# Fitting a nanobody to a polar face of PhnG

How does a binder grip a surface that is already comfortable in water? That was the problem posed by this site on PhnG, a phosphonate C-P lyase system protein from Desulfosporosinus sp. Its helices, strands and loops presented carboxylates and amides, with only scattered nonpolar patches. Burying a polar group costs it its water, and a binder has to repay that cost with a well-placed partner.

The target sequence: MIRKRRTMILIKGSSDVPAKLAQKIQDSYEVKTIEESNNGLVMIKVREKAKQSLFYLGEVLITECKVMINGFLGIGMVQGHQPELAYNLAVIDAAYNASLA

The starting nanobody: QVQLVESGGALVQPGGSLRLSCAASGFTESIELMRWYRQAPGKEREWVAGMFVRTGSTSYEDSVKGRFTISRDDARNTVYLQMNSLKPEDTAVYYCNVKAGRSYWGQGTQVTVSS

Folding the sequences together gives this model.
């Protein structure tokens, strides 16, 4: 049974596994770019329990990419400036959403 | 007919430099991504560097960052890999990969860094 994953948000380090898997998919399927890899900022919120107040700790640079395979959207999101990794994760996500073997 | 022709592979001493070229022709769809891969003897092919054509955004594998630079000639659909400070570990067949809808591969060019 194929396990579905909607989004990969976190980097698990610099790994060749996403690149190899995404390339295998690209060799077999047509991948349509919906939104090229681009940078964004994600705000970090911290709740201070003693005072029951919310404040912003900072912002984290991310790279996000969106692609489509067979009409199924895939999104890749990683910390830092990593356009290739974001693209590869988007490809993997789209393939999972399309239930590709 | 789609063609990818790599050139520039050579034998160089450690610390030397090489510039690889990949001339892309025959594409009917817009080229989106241009990439370099390499395959060392007895190893699987691994990604080295990539460029998104529309934005010019580049990415590099950690072991080559700061030593290798990917670039392209917009007018000729040619992608380059400038390789500086070469190490014996960089010895491999280097492949061009182009994405334009589907993915296309070149035949490779041999780079040898002799210690």
């Amino acid at each position: 049974m194929i396990r579905k994953r909607r989004t990969m948000i976190l980097i698990k380090g610099s790994s060749d596994v996403p690149a190899k898997l995404a390339q295998k998919i690209q060799d077999s399927y047509e991948v349509k770019t919906i939104e090229e890899s681009n940078n964004g900022l994600v705000m970090i919120k911290v709740r201070e329990k003693a005072k029951q107040s919310l404040f912003y700790l900072g912002e984290v640079l991310i790279t996000e990419c969106k692609v489509m395979i067979n009409g199924f959207l895939g999104i890749g999101m990683v910390q830092g400036h990593q356009p290739e990794l974001a693209y590869n994760l988007a490809v993997i996500d789209a393939a999972y959403n399309a239930s590709l073997a | 007919q789609v063609q990818l022709v790599e050139s520039g592979g050579a034998l160089v001493q450690p610390g030397g430099s090489l510039r690889l070229s990949c001339a892309a022709s025959g594409f009917t769809e817009s080229i989106e991504l241009m990439r370099w891969y390499r395959q060392a003897p007895g190893k699987e092919r691994e990604w080295v560097a990539g460029m998104f054509v529309r934005t010019g955004s580049t990415s590099y594998e950690d072991s080559v960052k700061g030593r290798f630079t990917i670039s392209r000639d917009d007018a000729r659909n040619t992608v380059y890999l400038q390789m500086n400070s070469l190490k014996p570990e960089d010895t491999a067949v280097y492949y061009c990969n182009v994405k334009a809808g589907r993915s296309y591969w070149g035949q490779g060019t041999q780079v040898t860094v002799s210690s």

Residues are numbered sequentially along each chain, rather than by an antibody scheme. Every structure and binding effect here was a model prediction, and experiments might tell a different story. Each mutant was built on the running best, initially the starting nanobody, and compared with it.

## CDR2 and the loop around the target's Glu36

When V53A/T55S was introduced, the predicted complex was about as tight as before. The binder's Val53 had no steady contact, and alanine there only grazed the target's Glu36. At position 55, threonine had merely brushed that glutamate, whereas serine hydrogen-bonded to it through both backbone and side chain. Meanwhile the binder's Arg54 lost its salt bridge to Glu36, so gains and losses may have cancelled. The starting design stayed.

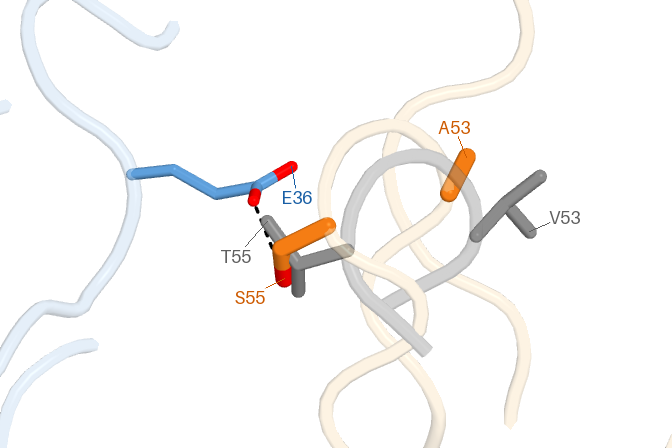
V53A/T55S beside the target's Glu36, with old side chains in gray, new ones in orange and target residues in blue. Throughout, dashed lines are the polar contacts of just the one model drawn; only those that persist from model to model count as bonds in the text.

Introduced into this binder, E29H/S59W/K99W/S103Y was a predicted setback. It removed the binder's Glu29 from near the like-charged target Glu30, but also put large rings at three working positions. Ser59 had hydrogen-bonded to the backbone of the target's Glu84, Lys99 to that of Val31, and Ser103 to the target's Gln23 and Asp27. No reliable pose emerged, so crowding was only a plausible explanation, and the set was dropped.

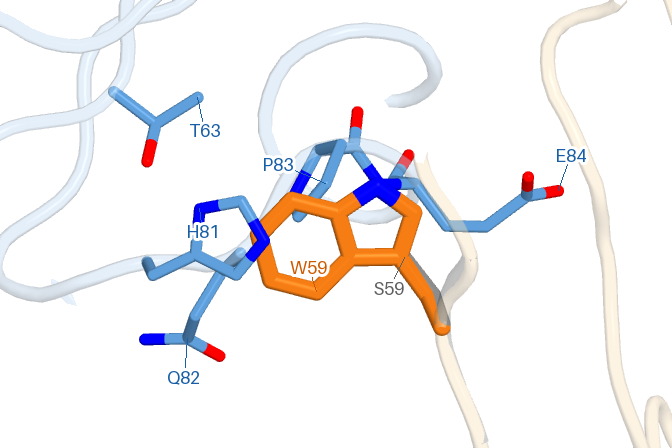
S59W laid onto the earlier design's pose, near the target's His81, Pro83 and Glu84.

The T55S variant probably bound about equally well, according to the prediction. On its own, serine again made hydrogen bonds to the target's Glu36, and again the binder lost the Arg54 salt bridge and the bond from Ser59 to the target's Glu84 backbone. This exchange therefore did not need V53A. A new hydrogen bond can come at a neighbour's expense, and the running best was unchanged.

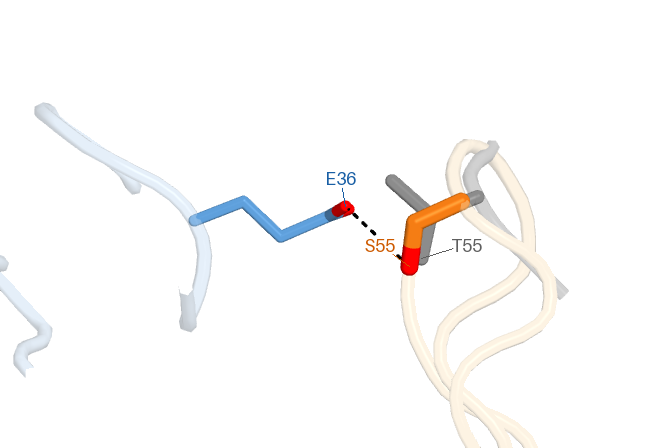
T55S next to the target's Glu36.

## The helical face and the surrounding loops

With G101D/S103D, the modelled complex was weaker. The binder's Gly101 had paired backbone to backbone with the target's Val31, and Ser103 had hydrogen-bonded to the target's Gln23 and Asp27. The mutant had no dependable pose and was discarded. Bringing carboxylates toward the target's Asp27 and Glu30 probably caused repulsion, though neither aspartate was tested alone.

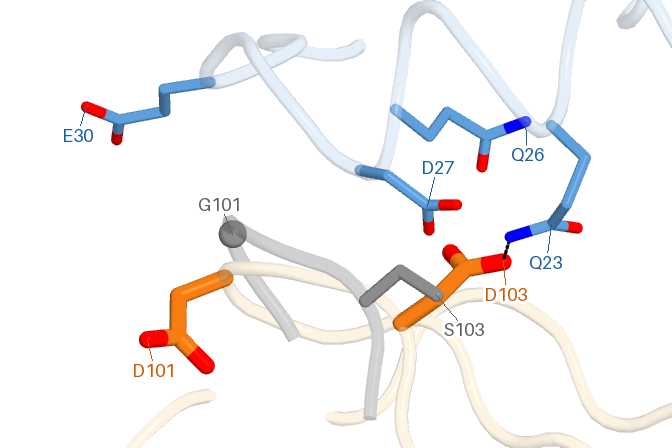
G101D/S103D with the target's Gln23, Gln26, Asp27 and Glu30.

R35Y/S59F was also a setback for predicted binding. The binder's Arg35 had reached across the site, hydrogen-bonding to the target's Gln23 and Gln26 while forming a salt bridge with Glu84. Tyrosine could offer neither that charge nor so many donors, and phenylalanine removed the hydroxyl of the binder's Ser59. Either change might explain why the model could not place this mutant, which was not kept.

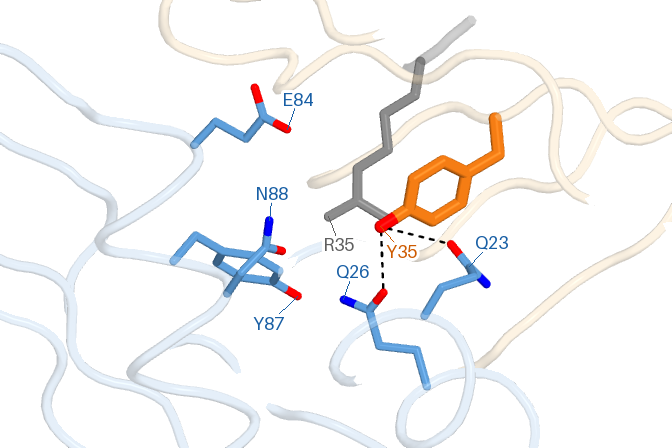
R35Y among the target's Gln23, Gln26, Glu84, Tyr87 and Asn88.

The S30P/R54K/T55S/G101R variant was predicted to bind better, and it became the running best. In CDR3, Arg101 preserved glycine's backbone pairing with the target's Val31 and added packing against Glu30, which the binder's Arg102 now also met. A positive side chain plausibly suited that acidic neighbourhood. In CDR2, Lys54 gave up arginine's salt bridge, but its backbone joined Ser55 in hydrogen-bonding to the target's Glu36. The binder's position 30 had no steady contact before or after. T55S alone had been neutral, and the credit could not be assigned to any one replacement.

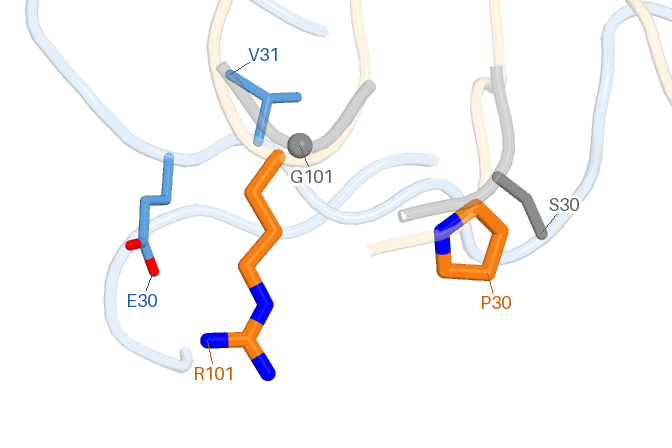
S30P/G101R, shown with the target's Glu30 and Val31.

When E32L/L33V/R35G/R102N was introduced, the computed complex was far weaker. The binder's Glu32 had hydrogen-bonded to the target's Thr33, Leu33 had leaned on the target's Tyr87, and Arg102 had rested against its Glu30. These were all altered, and Arg35 lost its side chain entirely. No credible pose remained, perhaps because so much support vanished at once, and the mutant was set aside.

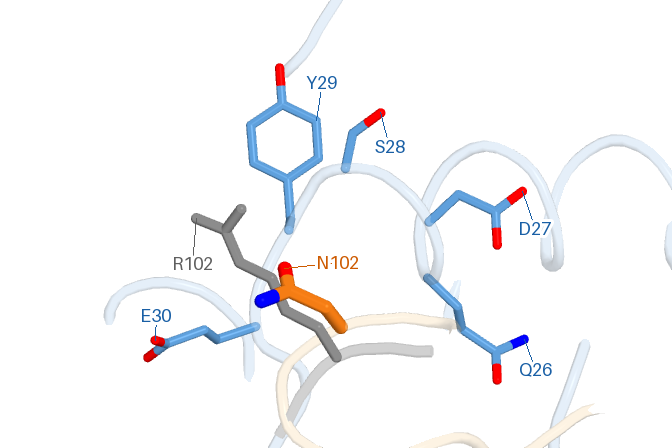
R102N laid onto the earlier design's pose, beside the target's stretch from Gln26 to Glu30.

## The nonpolar patch and the base of CDR3

In the model, F52N/N97H was a large setback. The binder's Phe52 had nestled among the target's Glu36, Ser37, Pro83 and Tyr87, and a small polar amide seemed a poor substitute on the proline and tyrosine rings. Asn97 had only brushed the target's Gln23, but histidine could have crowded that spot. With no trustworthy pose to separate these explanations, both replacements were left behind.

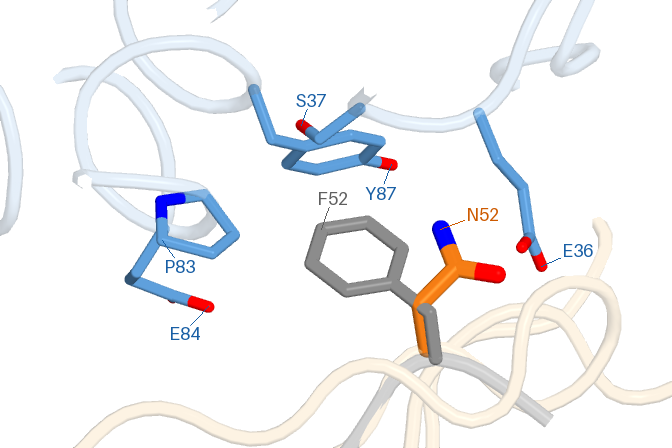
F52N laid onto the earlier design's pose, among the target's Glu36, Ser37, Pro83, Glu84 and Tyr87.

The S57N variant probably bound about as well, by the model's estimate. The binder's Ser57 had skimmed the target's His81 and Pro83, and asparagine skimmed Ser37 and His81 instead. The amide found no hydrogen-bond partner, which fitted the neutral result, and serine stayed.

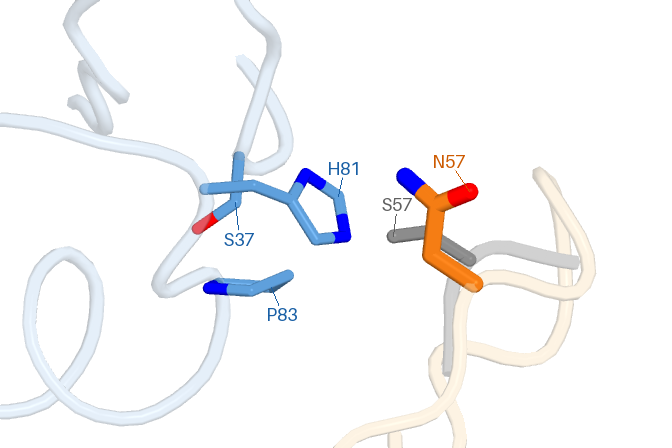
S57N near the target's Ser37, His81 and Pro83.

When K99Q was introduced, the predicted complex was tighter, giving a new running best. The binder's Lys99 had hydrogen-bonded to the backbone of the target's Val31 and lain against Val31 and Tyr87. Glutamine gave those up and packed against the target's Gln26. Elsewhere, the binder's Trp47 gained a hydrogen bond to the target's Glu84, and Glu32 settled against the target's Thr33. This time a single replacement earned the credit. The lysine had made no salt bridge, so a neutral amide may have been cheaper to bury while still suiting polar surroundings.

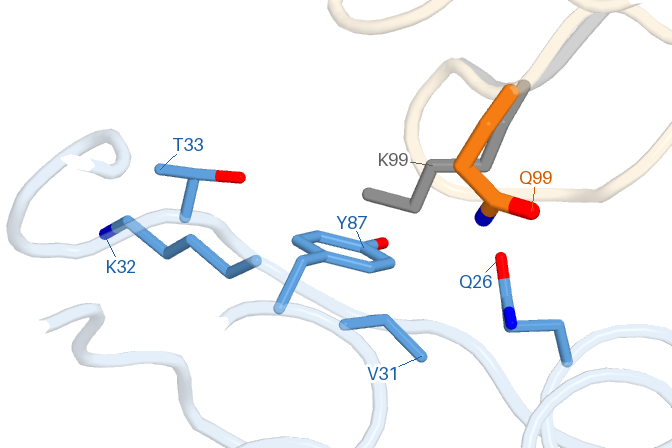
K99Q with the target's Gln26, Val31, Lys32, Thr33 and Tyr87.

Introduced into that binder, Q99L/S103M was a severe setback for predicted binding. Both binder residues had sat against the target's Gln26, and Ser103 had also hydrogen-bonded to Gln23 and Asp27. The model found no convincing pose, and the pair was dropped. Greasy side chains may have covered these polar groups without replacing the water they displaced.

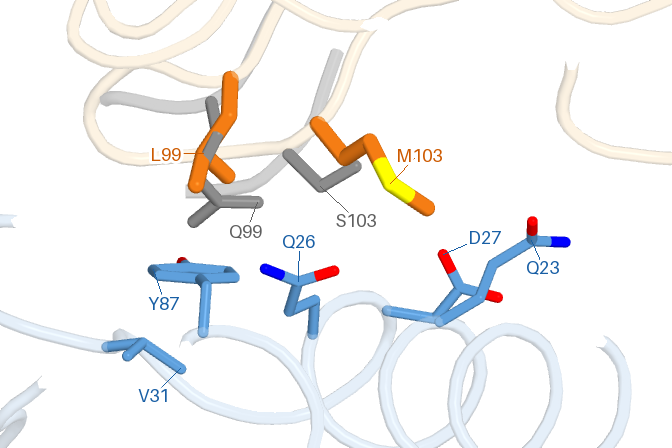
Q99L/S103M with the target's Gln23, Gln26, Asp27, Val31 and Tyr87.

The E32W/S55H/S57F/S59M variant was expected to bind far worse. Tryptophan replaced the binder's Glu32, the hydrogen-bond partner of the target's Thr33. Larger residues also replaced the CDR2 serines that had bonded to the target's Glu36 or lain by its His81 and Pro83. Too much bulk was a reasonable guess, but no pose could be trusted, and nothing was carried forward.

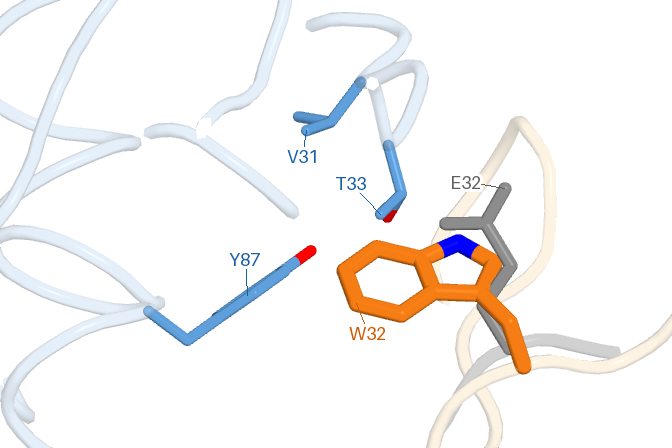
E32W laid onto the earlier design's pose, near the target's Val31, Thr33 and Tyr87.

With K54Y, the modelled complex was essentially no different. In the running best, the binder's Lys54 now only grazed the target's Glu36, and Tyr54 hydrogen-bonded to it through the backbone. Since that bond did not use the ring, the side chain here seemed to matter little. Lysine was retained.

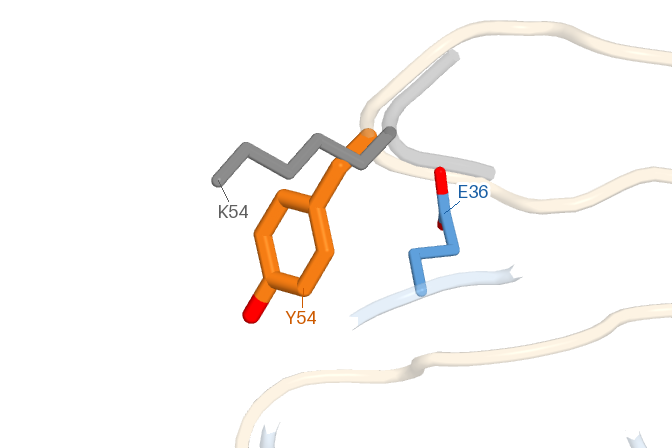
K54Y beside the target's Glu36.

N97P was a setback in the prediction and was not adopted. The binder's Asn97 had made only glancing contact with the target's Gln23, and proline made no steady contact. The binder's Glu44 stopped packing against the target's Lys20, while Arg35 gained a hydrogen bond to the target's Asn88. These shifts hardly explained the result. Proline lacks a backbone NH and may have disturbed the strand leading into CDR3.

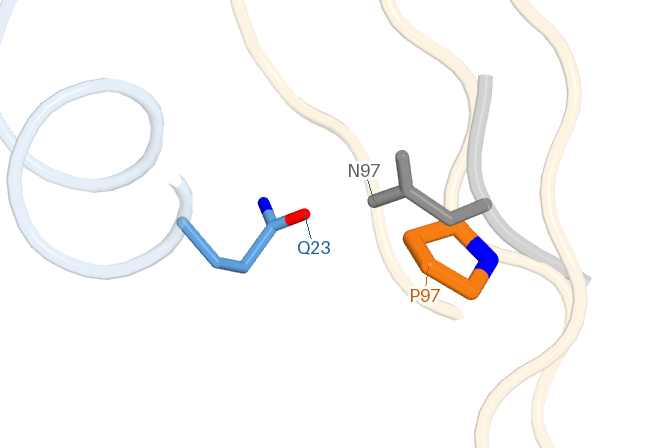
N97P near the target's Gln23.

## CDR1 and its neighbouring loops

The E29L/V53A variant probably bound better, the model suggested, and it became the running best. The binder's position 29 had no steady contact as either residue, and position 53 just grazed the target's Glu36 both times. The gains lay elsewhere: the binder's Glu32 bonded to the backbone of the target's Thr33, and Arg35 packed against the target's Tyr87 and bonded to Asn88. The effect may have been indirect, through loop shape or reduced negative charge. V53A had added nothing evident earlier, but neither replacement was isolated on this background.

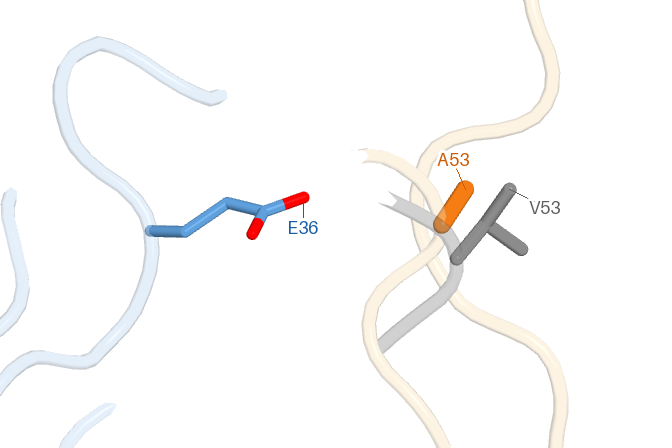
V53A next to the target's Glu36.

When F52S/S55H/R101Y/S103V was introduced, the predicted complex was much weaker. The binder lost the Phe52 ring from the patch around the target's Pro83 and Tyr87, along with the hydroxyls of Ser55 and Ser103. It also lost Arg101, which by then formed a salt bridge with the target's Glu30. Any of these could have mattered, and with no reliable pose the mutant was discarded.

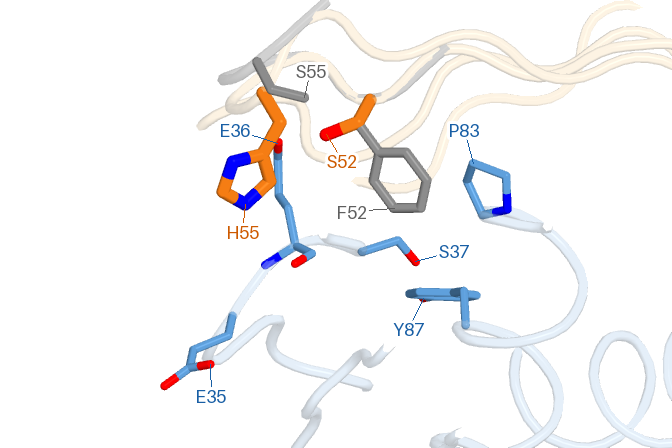
F52S/S55H laid onto the earlier design's pose, with the target's Glu36, Ser37, Pro83 and Tyr87.

Introduced into the running best, L33Y/S57T was a predicted improvement, and both replacements were kept. The binder's Leu33 had simply packed against the target's Tyr87. Tyrosine preserved that contact and added a hydrogen bond to the target's Glu84. At position 57, threonine, with its extra methyl, packed against the target's Pro83, which serine had only skimmed. The backbone of the binder's Thr58 also bonded to the target's His81, although Arg35 lost its bond to Gln23. Each replacement seemed to extend an existing fit, but their shares were unknown.

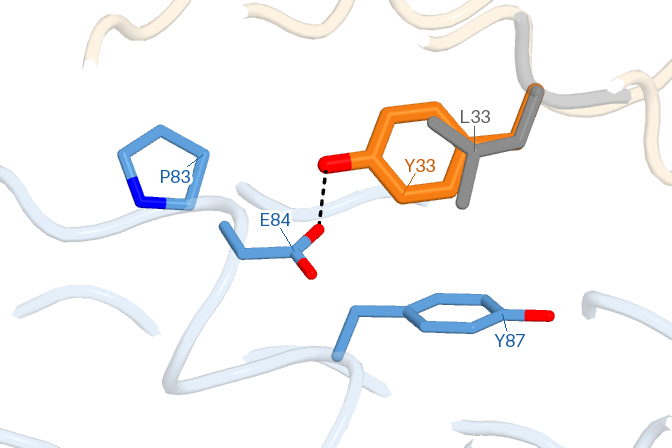
L33Y with the target's Pro83, Glu84 and Tyr87.

The R102P variant was computed to bind worse and was not kept. The binder's Arg102 had packed against the target's Glu30, whereas proline only brushed Gln26, Asp27, Tyr29 and Glu30. Next door, the binder's Arg101 gained packing on Glu30 but lost its backbone pairing with the target's Val31. Proline probably reshaped the loop, besides removing a positive charge from an acidic neighbourhood.

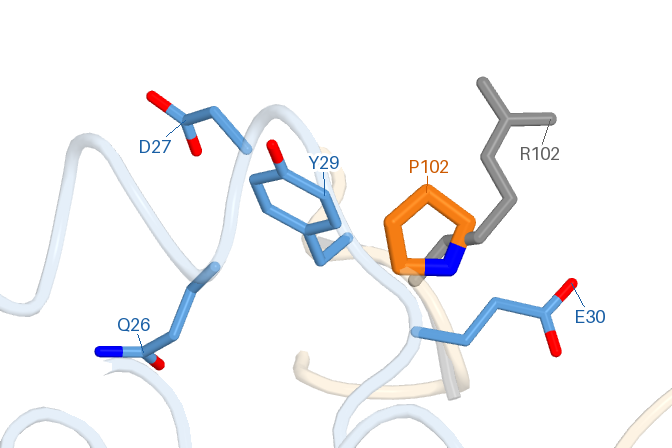
R102P beside the target's Gln26, Asp27, Tyr29 and Glu30.

## The interface as a whole

The best design overall carried E29L/S30P/L33Y/V53A/R54K/T55S/S57T/K99Q/G101R. It was predicted to bind far better than the start, with a confidently modelled interface.

Its sequence: QVQLVESGGALVQPGGSLRLSCAASGFTLPIEYMRWYRQAPGKEREWVAGMFAKSGTTSYEDSVKGRFTISRDDARNTVYLQMNSLKPEDTAVYYCNVQARRSYWGQGTQVTVSS

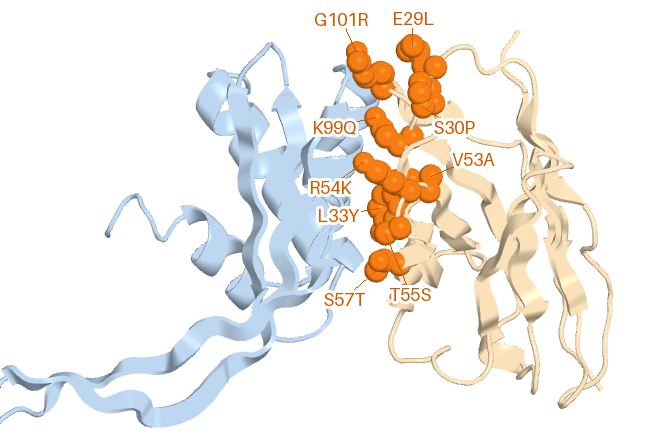
The whole final complex, with the target in pale blue, the binder in pale orange and side chains that differ from the start as orange spheres.

So what did this target want? The predictions favoured a compact aromatic centre, with the binder's Phe52 and Tyr33 against the target's Tyr87, and Phe52 and Thr57 against its Pro83. Around it, they favoured matched polar partners: the binder's Arg35 and Tyr33 for the target's Glu84, Glu32 for the target's Thr33, neutral Gln99 for Gln26, and small hydroxyl-bearing residues at binder positions 55 and 103 for the target's Glu36 and Gln23. Arginines at binder positions 101 and 102 suited the region around the target's Glu30, with the backbone of 101 paired to Val31. The framework contributed too, through Tyr37 and Trp105 at the target's Gln23, Trp47 at Glu84 and Glu44 at Lys20.

The predictions disfavoured proline at binder positions 97 and 102. They also argued against added acids in CDR3, bulky or greasy substitutes for the contacting serines, and the loss of Arg35 or Phe52, though these warnings came from combined replacements and could not be pinned on single residues.